# Side-chain swaps in a minibinder against protein-L-isoaspartate O-methyltransferase

The target was a bacterial protein-L-isoaspartate O-methyltransferase, a member of an enzyme family that helps repair damaged aspartyl residues in proteins.

Target sequence: MAIHFERERAHMVEYHLMARGIRDPRVVQAFREVPRELFVPEDCQAYAYADSALPIGEGQTISQPYIVALTVVSLEVQSDDRVLDVGTGSGYAAAILSRLARQVISLERICPLAERARLNLERLHCSNVQIICSDATRGWPLLAPYGAISVAASSPQIPPPLMDELEVGGRLVIPIDSGGQQTLTCVTRLGQTNYQQKMLVQVQFVPLIADN

Starting binder, 73 residues: MKKRYRVIGGELFELNDDGTWSKADPELLEYLESQSAKPFAKEENGEYYLRYWFPNFVLEYPASEEEIIKFLR

Predicted structure:
Amino acid sequence: MAIHFERERAHMVEYHLMARGIRDPRVVQAFREVPRELFVPEDCQAYAYADSALPIGEGQTISQPYIVALTVVSLEVQSDDRVLDVGTGSGYAAAILSRLARQVISLERICPLAERARLNLERLHCSNVQIICSDATRGWPLLAPYGAISVAASSPQIPPPLMDELEVGGRLVIPIDSGGQQTLTCVTRLGQTNYQQKMLVQVQFVPLIADN
Amino acid sequence: MKKRYRVIGGELFELNDDGTWSKADPELLEYLESQSAKPFAKEENGEYYLRYWFPNFVLEYPASEEEIIKFLR
Repeated sequence: MAIHFERERAHMVEYHLMARGIRDPRVVQAFREVPRELFVPEDCQAYAYADSALPIGEGQTISQPYIVALTVVSLEVQSDDRVLDVGTGSGYAAAILSRLARQVISLERICPLAERARLNLERLHCSNVQIICSDATRGWPLLAPYGAISVAASSPQIPPPLMDELEVGGRLVIPIDSGGQQTLTCVTRLGQTNYQQKMLVQVQFVPLIADN
Repeated sequence: MKKRYRVIGGELFELNDDGTWSKADPELLEYLESQSAKPFAKEENGEYYLRYWFPNFVLEYPASEEEIIKFLR
């Protein structure tokens, strides 16, 4: 079983990531090291390395491998960064980011899902990831600023607290939903009130939901 | 609706339907604390908690900002 998944992971890296332009060596290596099969339900493990999103329960999904990789590359994570991961889900993106950053703070509003993600990360000994069960739309200002912010749920706009918590010069990647179409967007904070946007690809994420 | 419990001064309190808190059975607290569970940090209305998630209830301990930072370290 483990040998079978290692071959599938190598295939994902070669054909779903590198062939599509994902070439940052640190990011590529992180995808080689993180066993995606541990982040999907047991009855879905045969599909773990398909280039598609998969259900993980609670109406949520683990994102397509290419979309996770594009997000991570676009964040330009520095090794001394604290990274905010909004929408932990299965914990897969947090595990990838943990290979690149000093620390990952990962927010999940659905506590049963947060608990499963914590167990997944403990199995991999990802000691630099802290999962918080909380409304992710407010970020986590207590540990701000963040060098990079990843948002794995769609929103009609960048939640203002997340921009406030982003370091100047830092990057945020978020699916922006405009009129029912979602575009994965990379935002660089240039100053207190100004930023630069770059549209990456069209996507389909679950919506970012506030608790109230 | 999930039952919500809070530990204040070592004593267990239960949230009532009217928003008030009543002291709960100490034996329930002993049972809940005997469980091998790890809490999550939580912020709600400017207050911080270490919150334990159980199938039918939530148990939370108020925490200072310093305690939360230490927990997340």

The target site comprised a helical face (C111, P112, A114, E115, R118, E122), a neighbouring strand (Q130 to C133), and the stretch beyond it carrying R138, W140, L142 and L143. At the start, the binder's fourth strand lay across the site, with F40 between the target's helix and strand. Binder Y48 and the second helix (E65, I68, I69, L72) covered the area around target W140 and L142.

Structures and binding changes alike came from a prediction model's assessment of each variant, not from measurement.

## Round 1: E47K

E47K left predicted binding unchanged. Position 47, on the binder's fifth strand, made no lasting contact with the target as glutamate or as lysine, so the charge reversal presumably had nothing to act on. The starting design was retained.

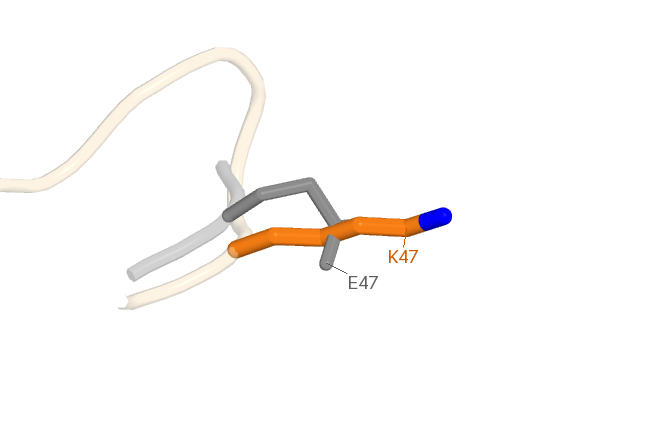
E47K, with no target residue near enough to draw; close-ups show the old side chain in gray, the new one in orange and target residues in blue. Only one of the repeated predictions is pictured each time, with dashes for its possible hydrogen bonds; the text counts only contacts that most of the models share.

## Round 2: F40M

With F40M, predicted binding was stronger. The phenylalanine had rested against target A114, E115, R118, I131 and C133, and methionine kept these partners except C133. Nearby, binder A41 lost touch with W140, but K42 settled against C111 and C133, and E43 gained a backbone hydrogen bond with C133.

Methionine is hydrophobic but slimmer and more flexible than a phenyl ring, so it may have filled the hollow while letting the two strands pair more closely. This became the best design so far.

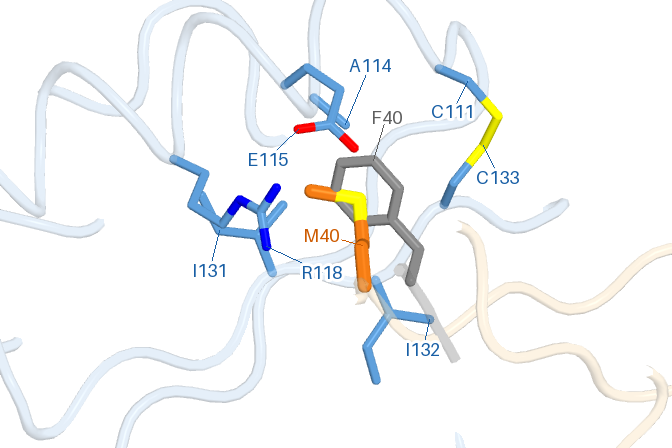
F40M among target C111, A114, E115, R118, I131, I132 and C133.

## Round 3: E47K

Tried again alongside M40, E47K was predicted to be tolerated, with no gain. Neither side chain engaged the target, and the swap was not kept.

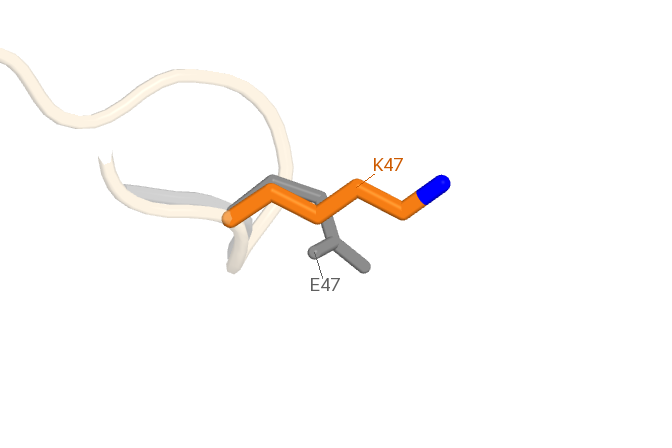
E47K, with no target residue within drawing range.

## Round 4: A41G

A41G reduced predicted binding. Binder A41 had leaned on target I132 while its backbone hydrogen-bonded to C133. Glycine preserved the bond but lost the I132 contact. Removing the methyl group probably cost both hydrophobic packing and some stiffness in the strand, so alanine stayed.

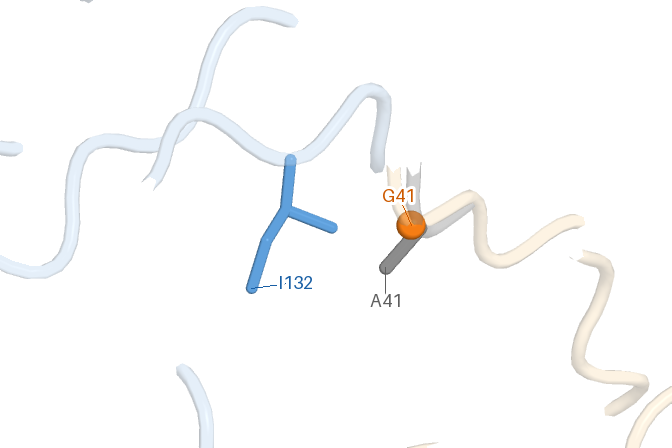
A41G beside target I132.

## Round 5: A41I+K42Q+I68Q

Predicted binding was far weaker with A41I+K42Q+I68Q, and the binder could no longer be placed reliably on the target. Beforehand, A41 had met target I132, K42 had lain along C111 and C133, and I68 had touched W140 and L142.

Isoleucine may have crowded the strand pairing, and glutamine at 68 put a polar group where a hydrophobic one had been. No single swap could be blamed, and all were dropped.

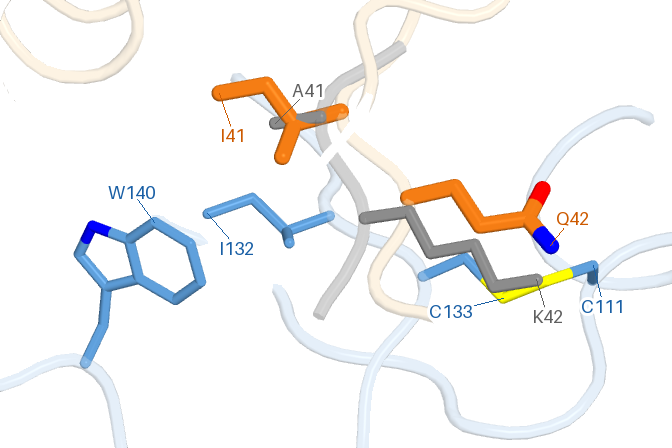
A41I and K42Q with target C111, I132, C133 and W140.

## Round 6: M40A

M40A was predicted to be damaging. Where methionine had nestled among target A114, E115, R118 and I131, alanine only grazed R118 and I131. It most likely left the hollow underfilled, suggesting that methionine's advantage over phenylalanine was more than a matter of being smaller. M40 was retained.

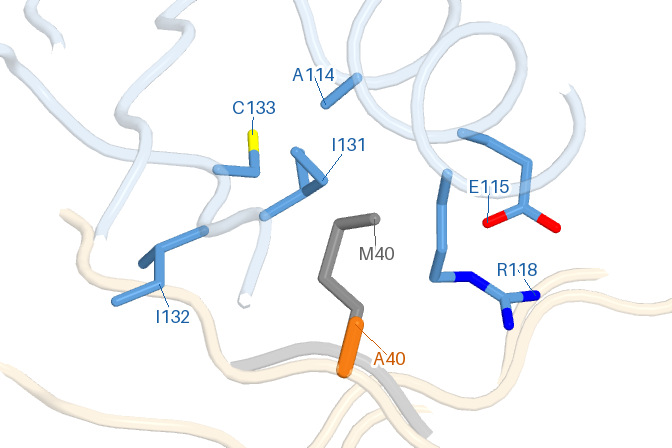
M40A with target A114, E115, R118, I131, I132 and C133.

## Round 7: S36P+E47K

Predicted binding was unchanged by S36P+E47K. Position 36 sat in the loop leading into the binder's fourth strand, and neither it nor position 47 held a contact with the target before or after. Any stiffening by proline brought no evident benefit here, and neither swap was carried forward.

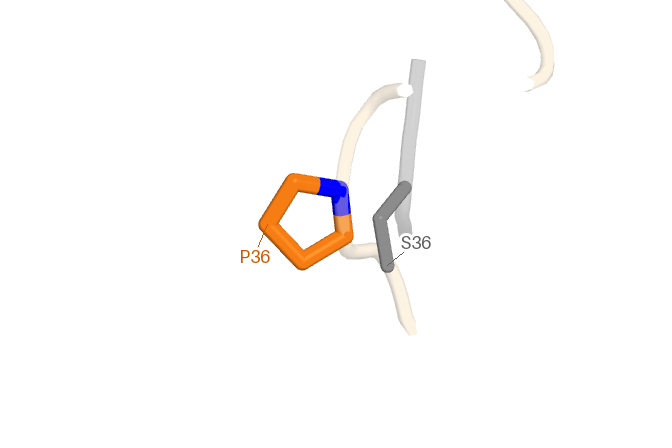
S36P, with no target residue close enough to show.

## Round 8: G46L+L72F

G46L+L72F sharply reduced predicted binding and left no trustworthy model of the complex. Binder L72 had been tucked against target Q130, I132, W140 and L143, with a backbone hydrogen bond to Q103. G46 lay in a binder loop and had no regular target partner.

Phenylalanine may have fitted poorly, or leucine may have strained a turn that needed glycine's backbone freedom. This round could not separate the two, and both were discarded.

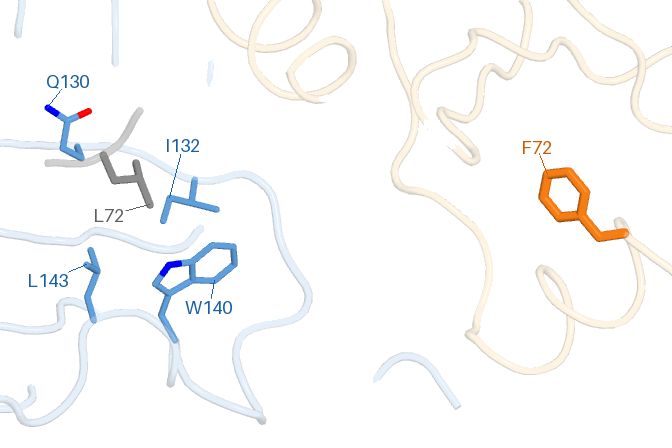
L72F, with the variant laid onto the earlier design's pose, near target Q130, I132, W140 and L143.

## Round 9: M40F+N56D+E65A

For M40F+N56D+E65A, predicted binding was much weaker. The restored phenylalanine touched only target C133, giving up methionine's contacts with A114, E115, R118 and I131. Binder loop position 56 remained clear of the target, and A65 still met L142, as glutamate had.

The lost packing at 40 was the most visible change. However, F40 had reached those same residues in the starting design, so the other swaps may have shared in the drop. None was kept.

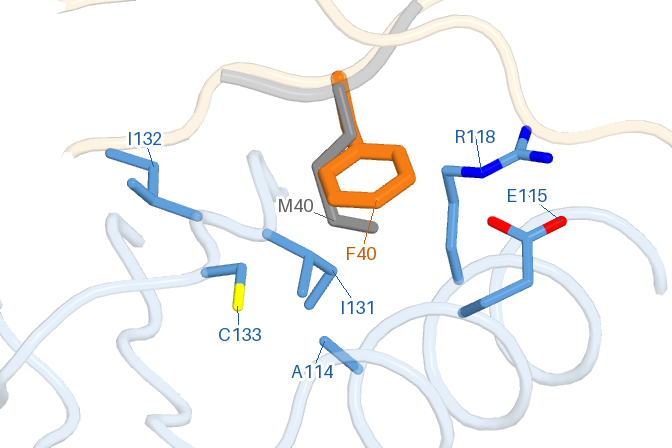
M40F with target A114, E115, R118, I131, I132 and C133.

## Round 10: E43K

E43K was predicted to be tolerated. The binder lost its salt bridge to target R138, but lysine kept the backbone hydrogen bond with C133 and the contact with W140. Exposed salt bridges often contribute little because water competes for both charges, and the backbone and aliphatic stem appeared to matter more here. With nothing gained, E43 stayed.

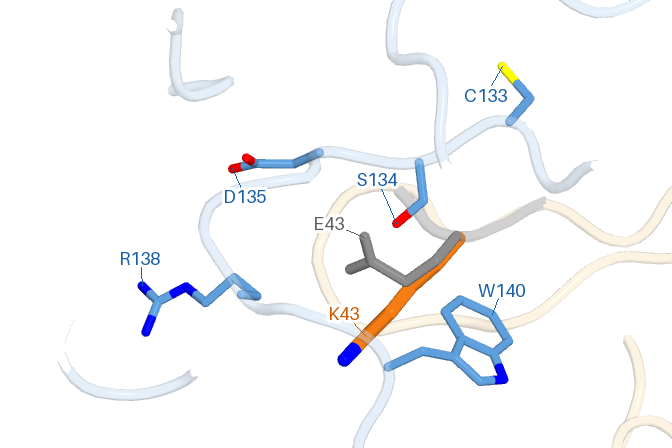
E43K near target C133, S134, D135, R138 and W140.

## Round 11: R51A+W53G

R51A+W53G made no appreciable difference to predicted binding. On the binder's fifth strand, R51 had touched target C111, and W53 had covered P112 and E115. These contacts vanished, as did that between binder M40 and R118. This edge of the interface seemed dispensable, although opposing effects of the swaps could have cancelled. The best design so far stood.

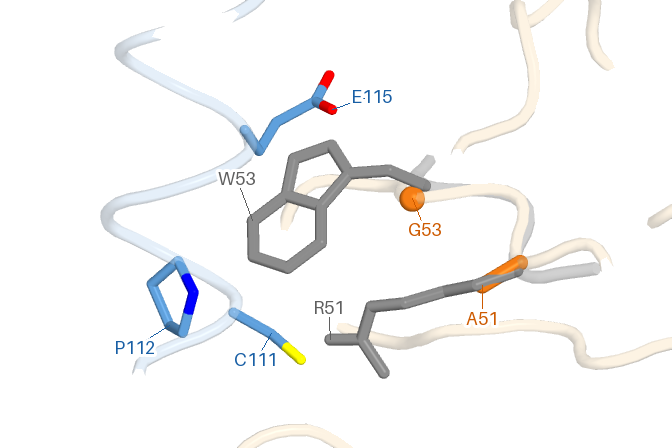
W53G and R51A opposite target C111, P112 and E115.

## Round 12: Y48K+R51Y+W53H

Predicted binding was reduced by Y48K+R51Y+W53H. K48 still reached target W140 and L142, and Y51 still met C111. H53 kept E115 but lost P112, while binder I68 slipped off L142.

Since removing the side chain at 53 had been tolerated in round 11, suspicion fell on Y48K, which replaced an aromatic ring with a charged chain on a hydrophobic patch. That swap was not isolated, however, and the whole set was rejected.

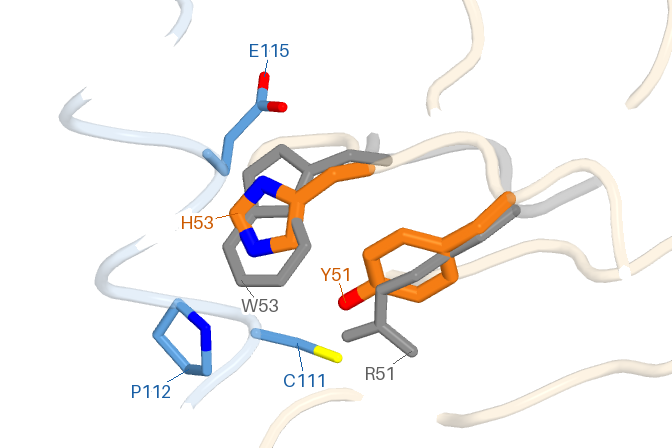
W53H and R51Y facing target C111, P112 and E115.

## Round 13: L72F

On its own, L72F made predicted binding weaker. Phenylalanine retained target Q130, I132, W140 and L143 and even reached I105, but the backbone hydrogen bond to Q103 disappeared. The larger ring may have nudged the end of the binder's helix out of position. The loss was milder than in round 8, implying that G46L had added to the damage there. L72 was retained.

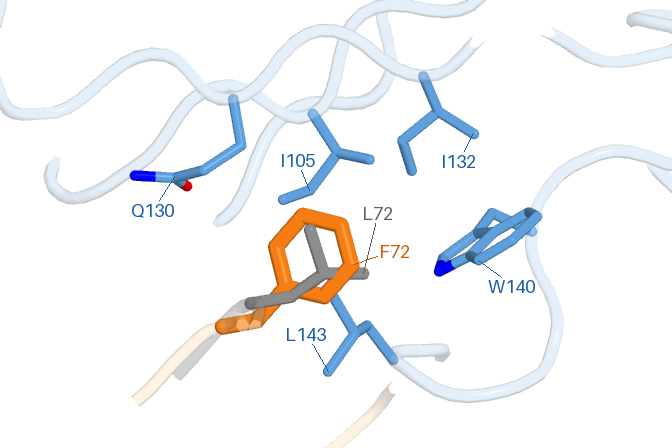
L72F among target I105, Q130, I132, W140 and L143.

## Round 14: R51A+F54S

R51A+F54S was predicted to be advantageous. Alanine gave up the arginine's contact with target C111, and binder position 54 had no persistent target contact as either residue, so the contacts did not explain the gain. R51A had brought no improvement when paired with W53G, but neither swap was tested alone. Both entered the best design so far.

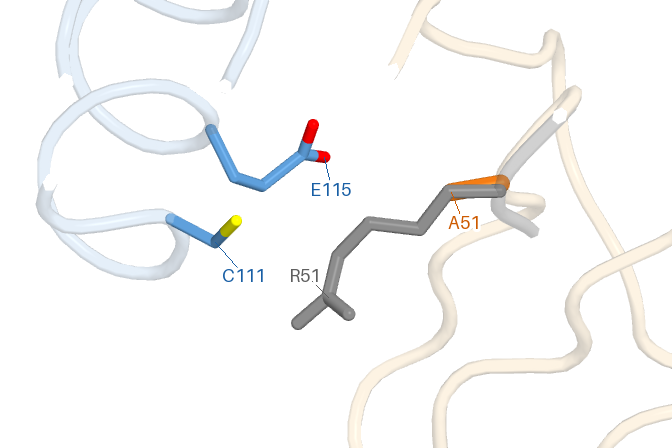
R51A near target C111 and E115.

## Round 15: S36P+N56D+I68L

Predicted binding improved with S36P+N56D+I68L. The binder's loop positions 36 and 56 stayed off the target. L68 kept target W140 but let go of L142, and binder K38 gained packing against R118.

Leucine generally suits a helix better than isoleucine, and proline may have steadied the approach to K38. Still, S36P had shown no benefit in round 7, and N56D had been part of the losing set in round 9. The credit belonged to the combination, which was carried forward.

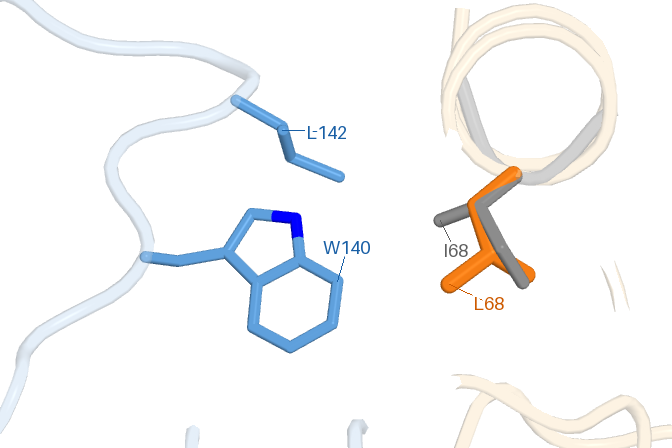
I68L with target W140 and L142.

## Round 16: D25K+E30P+W53V

D25K+E30P+W53V left predicted binding about where it was. Binder positions 25, in a loop, and 30, in the first helix, did not engage the target. W53 had spanned target C111, P112 and E115, whereas valine reached only E115.

Binder K2 and R4 formed new salt bridges with E115, and K38 exchanged its packing on R118 for a backbone hydrogen bond. These polar contacts may have offset the lost tryptophan surface, or this edge may simply have mattered little. The swaps were not adopted.

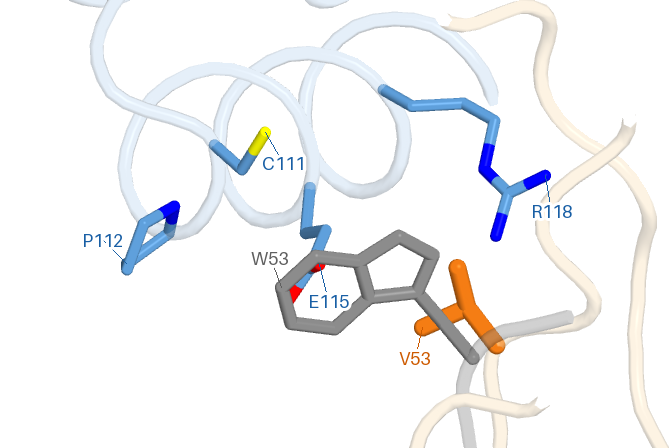
W53V near target C111, P112, E115 and R118.

## The best design overall

The round 15 design finished on top, carrying S36P+F40M+R51A+F54S+N56D+I68L. Its predicted binding was far stronger than that of the starting design, and its interface was modelled with confidence.

Final sequence: MKKRYRVIGGELFELNDDGTWSKADPELLEYLESQPAKPMAKEENGEYYLAYWSPDFVLEYPASEEELIKFLR

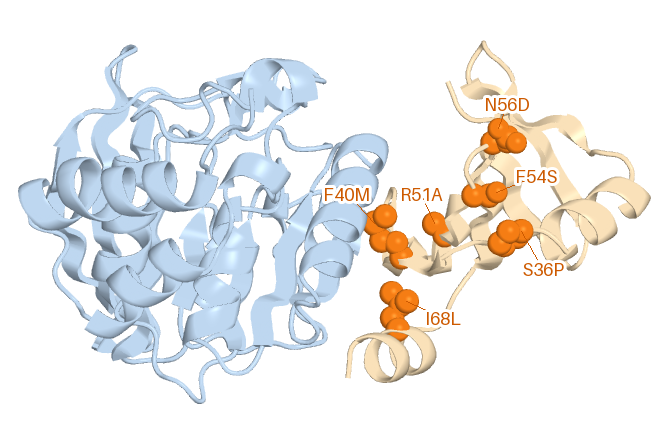
The whole final complex, with the target in pale blue, the binder in pale orange and side chains that differ from the start as orange spheres.

## What this target wants from a binder

The predictions favored a binder strand paired with target C133 through the backbones of positions 41 and 43. At 40, a flexible hydrophobic side chain did best against A114, E115 and I131, with methionine ahead of both phenylalanine and alanine. At 41, alanine on I132 was preferred to glycine. K42 lay against C111 and C133, and K38 formed a salt bridge with E122 in the final model, though neither was varied alone.

The other anchor was the target's hydrophobic patch of I132, W140, L142 and L143, covered mainly by binder Y48, L68, I69 and L72. At 72, leucine with its backbone bond to Q103 was favored over a larger ring. Charge at 43 and 47 made little predicted difference, and variants with a much smaller residue at 53 were tolerated.

The predictions argued against trimming positions 40 and 41 or putting phenylalanine at 72. More tentatively, since these came only in combinations, they discouraged bulk at 41, polar or charged replacements at 48 and 68, and replacing the loop glycine at 46.